Q: What surface of CutA, the divalent-cation tolerance protein, does this antibody Fv cover?

Target: MSDSNHDFCVVLTTTNDDENKHAIIKALLSKQLAACIQEIPMTSHYVWQEEVCHDSETLLVIKSKKSLYTLVEESIRELHNYEVPQIVQLDIAAGFQPYLSWIAANTLETQKH

Starting Fv: VH: EVQLQQSGPELVQPGASVKISCKTSGYTYTGNVIHWVKQSHGKSLEWIGGIDASSGKRSYKQSFKDKATLTVDKSSSTAYMELNSLTSEDSAVYYCATRILLYWGQGTLVTVSA VL: DILLTQSPAILSVSPGERVSFSCRASQSVLLALHWFQQRINGSPRLLIEYADDRASGIPSRFSGSGSGTDFTLTINSVESEDIADYYCQQDLTSPFTFGSGTKLEIK

Predicted complex (target, then binder):
Amino acid sequence: MSDSNHDFCVVLTTTNDDENKHAIIKALLSKQLAACIQEIPMTSHYVWQEEVCHDSETLLVIKSKKSLYTLVEESIRELHNYEVPQIVQLDIAAGFQPYLSWIAANTLETQKH
Amino acid sequence: EVQLQQSGPELVQPGASVKISCKTSGYTYTGNVIHWVKQSHGKSLEWIGGIDASSGKRSYKQSFKDKATLTVDKSSSTAYMELNSLTSEDSAVYYCATRILLYWGQGTLVTVSA
Amino acid sequence: DILLTQSPAILSVSPGERVSFSCRASQSVLLALHWFQQRINGSPRLLIEYADDRASGIPSRFSGSGSGTDFTLTINSVESEDIADYYCQQDLTSPFTFGSGTKLEIK
Repeated sequence: MSDSNHDFCVVLTTTNDDENKHAIIKALLSKQLAACIQEIPMTSHYVWQEEVCHDSETLLVIKSKKSLYTLVEESIRELHNYEVPQIVQLDIAAGFQPYLSWIAANTLETQKH
Repeated sequence: EVQLQQSGPELVQPGASVKISCKTSGYTYTGNVIHWVKQSHGKSLEWIGGIDASSGKRSYKQSFKDKATLTVDKSSSTAYMELNSLTSEDSAVYYCATRILLYWGQGTLVTVSA
Repeated sequence: DILLTQSPAILSVSPGERVSFSCRASQSVLLALHWFQQRINGSPRLLIEYADDRASGIPSRFSGSGSGTDFTLTINSVESEDIADYYCQQDLTSPFTFGSGTKLEIK
């Protein structure tokens, strides 16, 4: 049961630039490193120089497989405009099986015969 | 606007080494991978390798692993490629590029002459 | 390594003609195939990324198509400034590889 969900993940990254956002999305989908990418406008809050600051950003929610994470990260690193961007993997602990099968069908196969 | 400025032409003897620089400007520097490409006279382009300016991770085409050494100096936004043990087959124009291969330097001519 | 085979090696056309450049990959590169122009004494210039996406600032007479192993670059109406070498390039699989190029000549 848990092993069937072990293969899937969500990768999160944020960017503040529309051209950068579109480049990342285009690369990941064109290389079949993601099945779907959702974009969510957001405000980031953080401390900088002892002040609480905020920025408008877009969160990308990237639906993929754990076996592809390194390639997803590398593709984002090629394109991302931040020195240290947020790129994190969240395991999918459970999911609707037809949806998970759809992710597998729409992402790069990592094993070759 | 992103600009990559490479060091000038090099005339060197066989067996010597050369170090080519590539200075980037016009965007946030430290998150980019710098790629290097060789173009021999009248021939196609050949990818040499790349270096991630933030992590220092390097990748090389196998044929260049013993020929080229990629480094970066983050404080000056400058990437370097050193070519060792030069032969006439190393005579070429060498390019740096970033944002994958979107932004290109002007090229550095290396001529290896006895 | 993925081999990219470009044909023909030389295209000679008159101004205003439609011209097509072919690139064939030795294995599928999905949509990760890009086209570059290189004028004499110039650096390569990205024309088309991901098979059919025109790069910023590229004139609309340039278009791309294809996926997998067979790709085409088309210039609908060739202009004299299009005299250049044209290269395809893949970045799906390391090492990145380029085609041998097609030279465009204007009669």

A: Mainly two helical stretches and their adjoining loops. The light chain lies over Lys26 to Gln32, the heavy chain over Glu74 to Glu83. Antibody residues are marked heavy or light and numbered sequentially along each chain; unmarked residues are CutA's. All structures and outcomes here are computed, not measured.

Q: The starting Fv is the first template. Light Leu30 touches Lys31 and Gln32, while light Phe96 has no steady contact. Say whether light Leu30Ala/Phe96Trp raises predicted binding.

A: It does, and this becomes the template. Light Ala30 keeps Gln32, and light Trp96 reaches Glu78, plausibly through its larger ring. Light Leu31 gains a backbone hydrogen bond with Ser30.

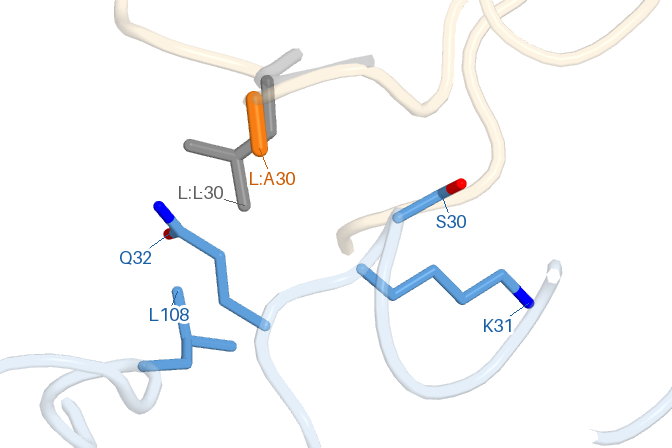
Light Leu30Ala near Lys31 and Gln32, with the old side chain gray, the new one orange and target residues blue. Only one of the repeated predictions is pictured each time, with dashes for its possible hydrogen bonds; the text counts only contacts that most of the models share.

Q: Heavy Ser54 hydrogen-bonds to Arg77 and Glu83's backbone; light Asp53 salt-bridges Lys26. Would I regret ordering heavy Ser54Lys/light Asp53Val?

A: Probably; predicted binding gets far worse. Heavy Lys54 meets Tyr82 and Glu83, but the pose shifts and salt bridges to Lys26 and Glu74 vanish, a likely cost.

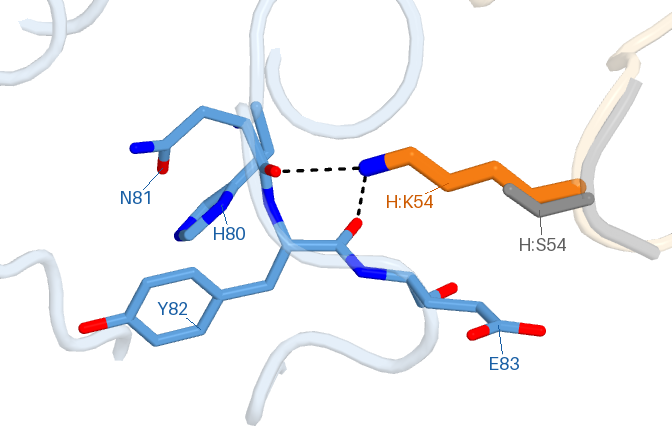
Heavy Ser54Lys near Tyr82 and Glu83, with the old binder overlaid on the new pose.

Q: Heavy Arg99 grazes Asn20, Ala23, Glu78 and Leu79. With heavy Ser54Asp/Arg99Ile, which also replaces that hydrogen-bonding serine, does predicted binding go down?

A: Yes, sharply. Heavy Asp54 pairs with Arg77 but sits against Glu83, where like charges may repel. Heavy Ile99 makes only faint contact.

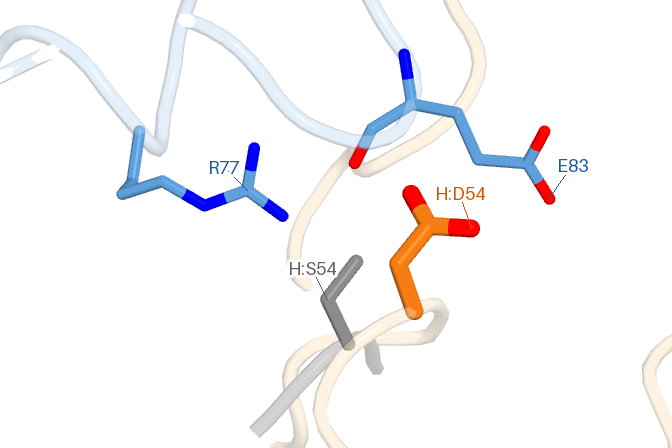
Heavy Ser54Asp beside Arg77 and Glu83.

Q: Heavy Asn32 touches Arg77 and hydrogen-bonds to His80's backbone; heavy Val33 rests on Arg77 and Glu78. Does heavy Asn32Gln/Val33Tyr raise predicted binding?

A: It doesn't; it lowers it. Heavy Gln32 bonds to Asn81's backbone instead, and both positions lose Arg77. Neighboring contacts with Glu74, Glu78 and Leu79 also go, suggesting crowding.

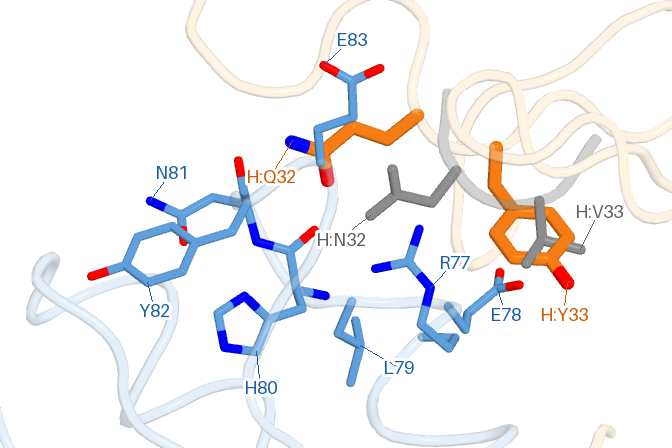
Heavy Asn32Gln/Val33Tyr along Arg77 to Glu83.

Q: Light Asp91 salt-bridges Lys31, and heavy Arg99 only brushes the target. Is heavy Arg99Lys/light Asp91Asn an order I'd regret?

A: Probably; modelled binding weakens. Neutral light Asn91 cannot keep the salt bridge, and heavy Lys99 offers no firm contact in return.

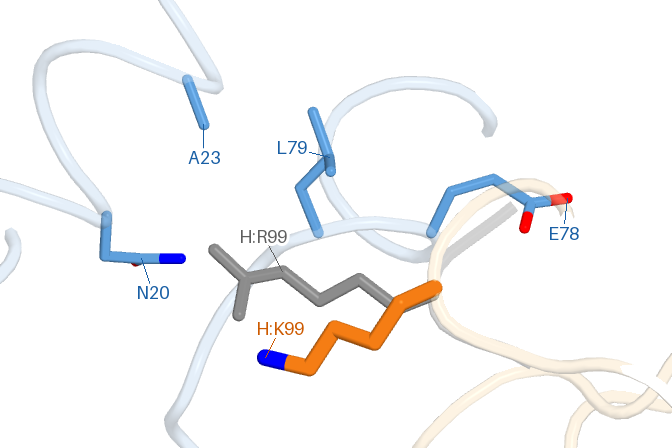
Heavy Arg99Lys near Glu78 and Leu79.

Q: Light Thr93 has no steady partner. After heavy Arg99Tyr/light Thr93Leu, again replacing the loosely placed arginine, does predicted binding fall?

A: No, it rises, and both swaps enter the template. Heavy Tyr99 settles on Leu79 and light Leu93 on Leu71. Covering these hydrophobic leucines probably helps, though neither swap is tested alone.

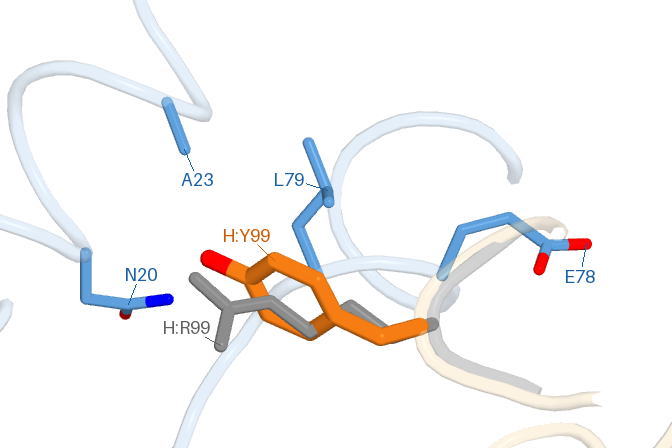
Heavy Arg99Tyr near Glu78 and Leu79.

Q: Light Leu31 holds Ser30; light Tyr50 lies across Lys26, Ala27 and Ser30. Say whether light Leu31Arg/Tyr50Val improves predicted binding.

A: It doesn't; it lowers it. Light Arg31 keeps the backbone bond, but shorter light Val50 misses Ala27. Light Glu49 gains a salt bridge to Lys26 while light Asp91 loses its bridge to Lys31, apparently a poor trade.

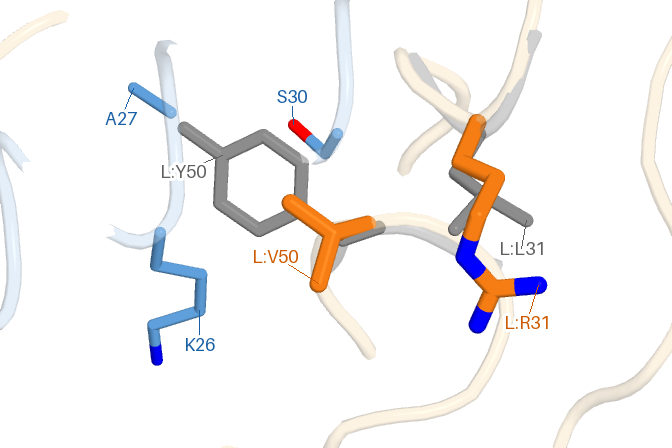
Light Leu31Arg/Tyr50Val beside Lys26, Ala27 and Ser30.

Q: Light Leu92 touches Lys31 and Leu108, and light Trp96 touches Glu78. Would I regret light Leu92Phe/Trp96Phe?

A: Probably; expected binding drops steeply. Light Phe92 keeps both partners, but light Phe96 loses Glu78. That echoes round one and points toward tryptophan's reach.

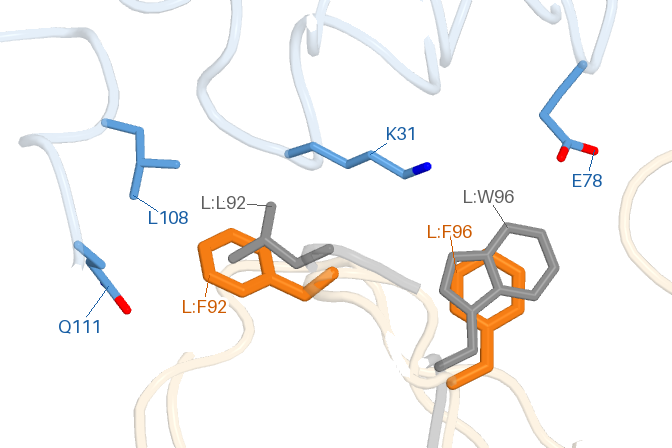
Light Leu92Phe/Trp96Phe with Lys31, Glu78 and Leu108.

Q: Light Tyr50Arg/Leu92Met replaces the ring over Lys26, Ala27 and Ser30 and the leucine against Lys31 and Leu108. Does predicted binding decline?

A: Yes, greatly. The model cannot place this Fv reliably, so its contacts offer no explanation.

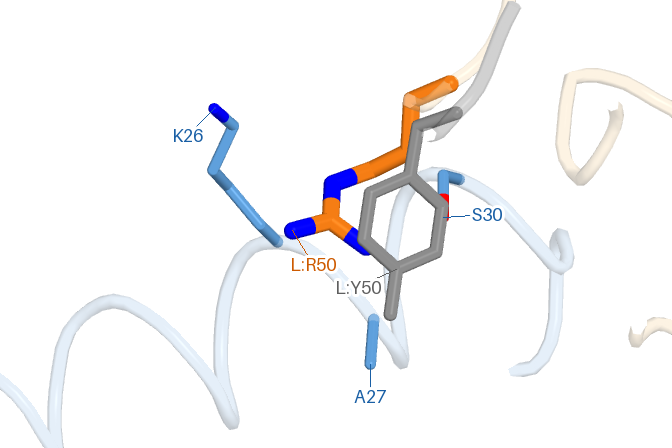
Light Tyr50Arg with Lys26, Ala27 and Ser30.

Q: Heavy Thr30 lacks a steady contact; light Ala32 sits against Lys31. Does heavy Thr30Ile/light Ala32Met strengthen predicted binding?

A: No, it weakens it greatly. Heavy Ile30 finds no partner. Light Met32 touches Ser30 and Lys31, but its neighbors lose Gln32 and the Ser30 backbone bond, as though its bulk displaces the loop.

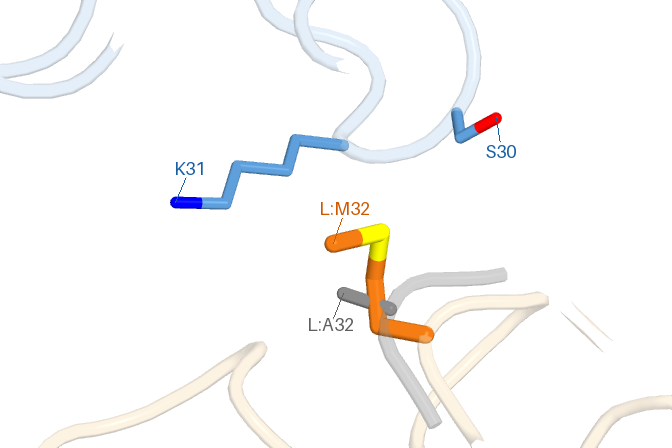
Light Ala32Met beside Ser30 and Lys31.

Q: Heavy Asn32 now only skims Arg77 and His80, and light Ser94 has no regular contact. Would I regret ordering heavy Asn32Trp/light Ser94Lys?

A: No, predicted binding improves, and the template takes both. Heavy Trp32 spreads over Arg77, Tyr82 and Glu83 and hydrogen-bonds to Asn81's backbone, while heavy Tyr29 gains Glu19. Light Lys94 merely grazes Glu74 and Glu78, so the broad ring seems the likelier contributor.

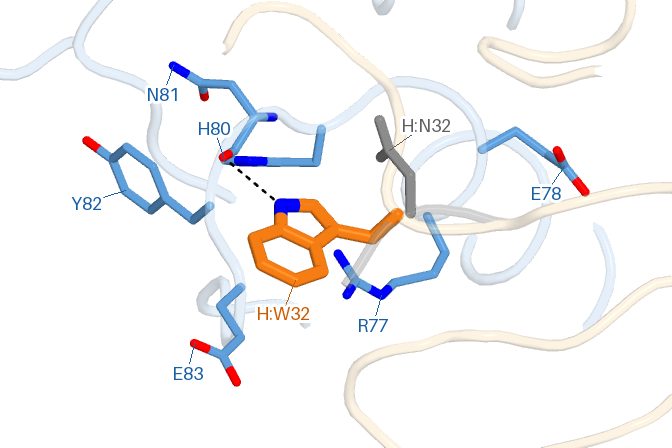
Heavy Asn32Trp beside Arg77, Asn81, Tyr82 and Glu83.

Q: Heavy Tyr29 rests on Glu19, light Ala32 on Lys31. With heavy Tyr29Leu/light Ala32Pro, does predicted binding go down?

A: Yes, a long way. Light Pro32 keeps Lys31, but heavy Leu29 loses Glu19 and heavy Trp32 slips off Arg77. The tyrosine may brace its loop; proline may also strain the light loop.

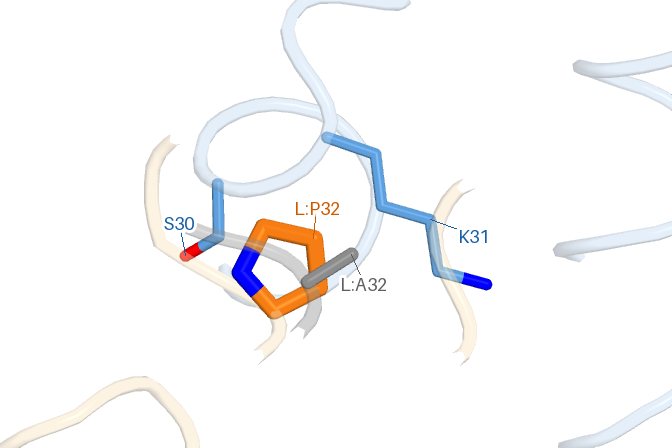
Light Ala32Pro beside Ser30 and Lys31.

Q: Heavy Tyr29His/light Tyr50Lys changes the ring on Glu19 and the one on Lys26, Ala27 and Ser30. Say whether it raises predicted binding.

A: It doesn't; it lowers it sharply. The pose moves, heavy His29 loses Glu19, and light Lys50 ends up faintly touching Tyr69 and Glu73. Repulsion from Lys26 could contribute.

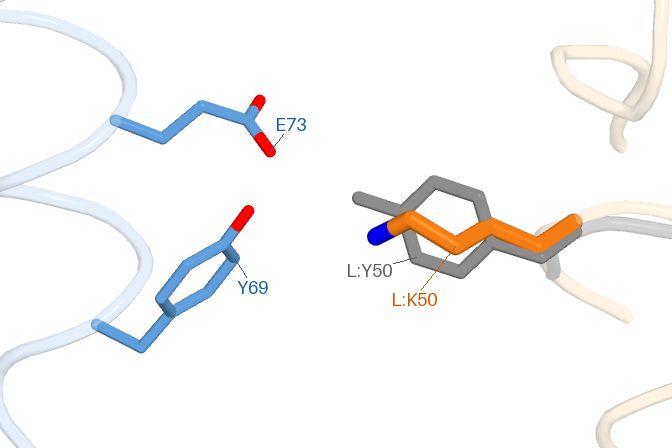
Light Tyr50Lys near Tyr69 and Glu73, with the old binder overlaid on the new pose.

Q: Heavy Trp32 covers Arg77, Tyr82 and Glu83; light Tyr50 still spans Lys26, Ala27 and Ser30. Would I regret heavy Trp32Asn/light Tyr50Phe?

A: Probably; computed binding gets worse. Light Phe50 keeps those partners and adds Lys31, whereas heavy Asn32 only brushes His80. Losing the tryptophan's surface looks the likelier cause.

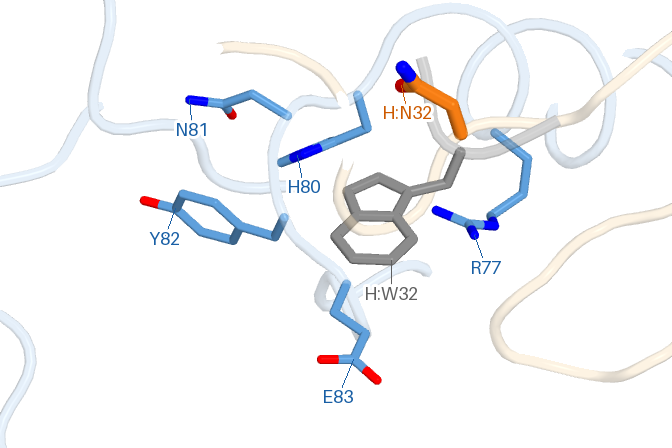
Heavy Trp32Asn near Arg77, His80 and Tyr82.

Q: Heavy Tyr29 touches Glu19, and light Lys94 skims Glu74 and Glu78. After heavy Tyr29Phe/light Lys94Arg, is predicted binding lower?

A: Yes, much lower, although light Arg94 salt-bridges Glu78. Heavy Phe29 loses Glu19, and heavy Trp32 loses Arg77, Asn81 and Tyr82. The tyrosine's hydroxyl may matter, though this pair cannot establish it.

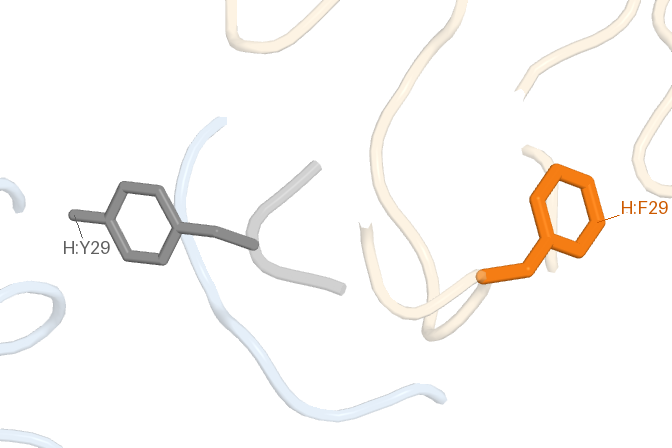
Heavy Tyr29Phe, with the old binder overlaid on the new pose and no target residue close enough to draw.

Q: Light Ala32 meets Lys31, near light Tyr50 on Lys26, Ala27 and Ser30. Does light Ala32Val/Tyr50Met raise predicted binding?

A: No, it lowers it. Light Val32 keeps Lys31, but light Met50 misses Ala27. Despite new salt bridges to Lys26 and Glu74, heavy-chain packing on Glu19 and Arg77 is lost, perhaps because the Fv sits slightly differently.

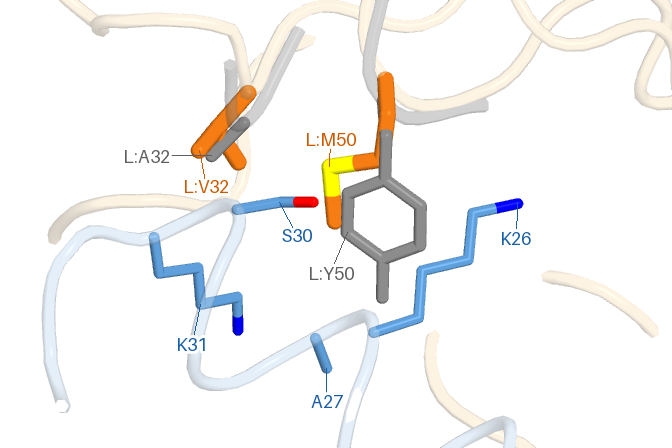
Light Ala32Val/Tyr50Met beside Lys26, Ala27, Ser30 and Lys31.

Q: Heavy Trp32 lies on Arg77, Tyr82 and Glu83, light Trp96 on Glu78. Is heavy Trp32Met/light Trp96His something I'd regret ordering?

A: Probably; predicted binding gets far worse. Heavy Met32 scarcely reaches Arg77 and light His96 has no steady contact. Both seem too small to replace tryptophan.

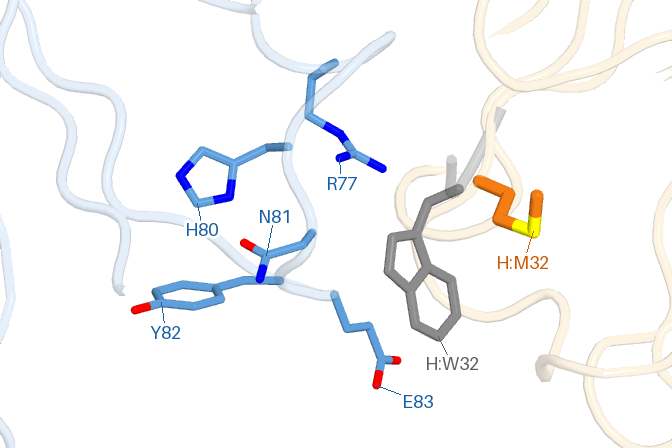
Heavy Trp32Met near Arg77, Tyr82 and Glu83.

Q: Which design comes out best?

A: The round-eleven template, carrying heavy Asn32Trp/Arg99Tyr and light Leu30Ala/Thr93Leu/Ser94Lys/Phe96Trp. It is predicted to bind far better than the start, with a confidently modelled interface.

Final Fv: VH: EVQLQQSGPELVQPGASVKISCKTSGYTYTGWVIHWVKQSHGKSLEWIGGIDASSGKRSYKQSFKDKATLTVDKSSSTAYMELNSLTSEDSAVYYCATYILLYWGQGTLVTVSA VL: DILLTQSPAILSVSPGERVSFSCRASQSVALALHWFQQRINGSPRLLIEYADDRASGIPSRFSGSGSGTDFTLTINSVESEDIADYYCQQDLLKPWTFGSGTKLEIK

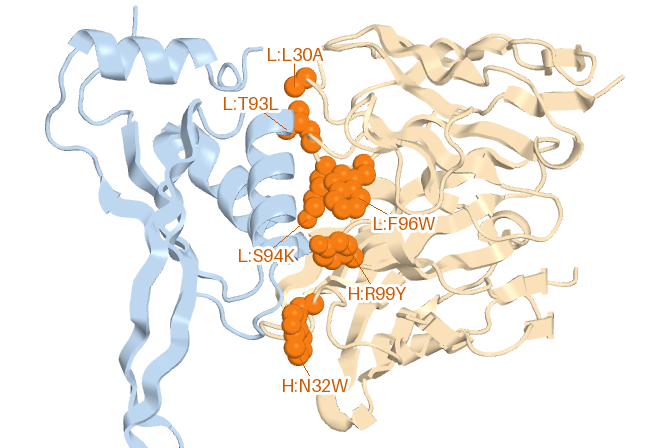
The final complex, with CutA pale blue, the binder pale orange and changed side chains as orange spheres.

Q: What does CutA want from a binder?

A: The predictions favor broad rings: heavy Trp32 over Arg77, Tyr82 and Glu83, light Trp96 on Glu78, heavy Tyr29 on Glu19, and light Tyr50 across Ala27. They favor hydrophobic cover for Leu79, from heavy Tyr99 and Ile100, and for Leu71, from light Leu93.

Opposite charges complete the modelled interface: light Asp53 and Asp91 pair with Lys26 and Lys31, and heavy Asp52, Lys57 and Lys74 with Arg77, Glu74 and Glu83. Heavy His35 hydrogen-bonds to Glu78, and light Leu31 to Ser30's backbone.

Swaps come in pairs, so individual blame is uncertain. Still, the predictions favor keeping light Ala32 and heavy Val33 small, and avoiding charge at heavy position 54, positive charge at light position 50, and any new salt bridge that comes at the expense of ring packing.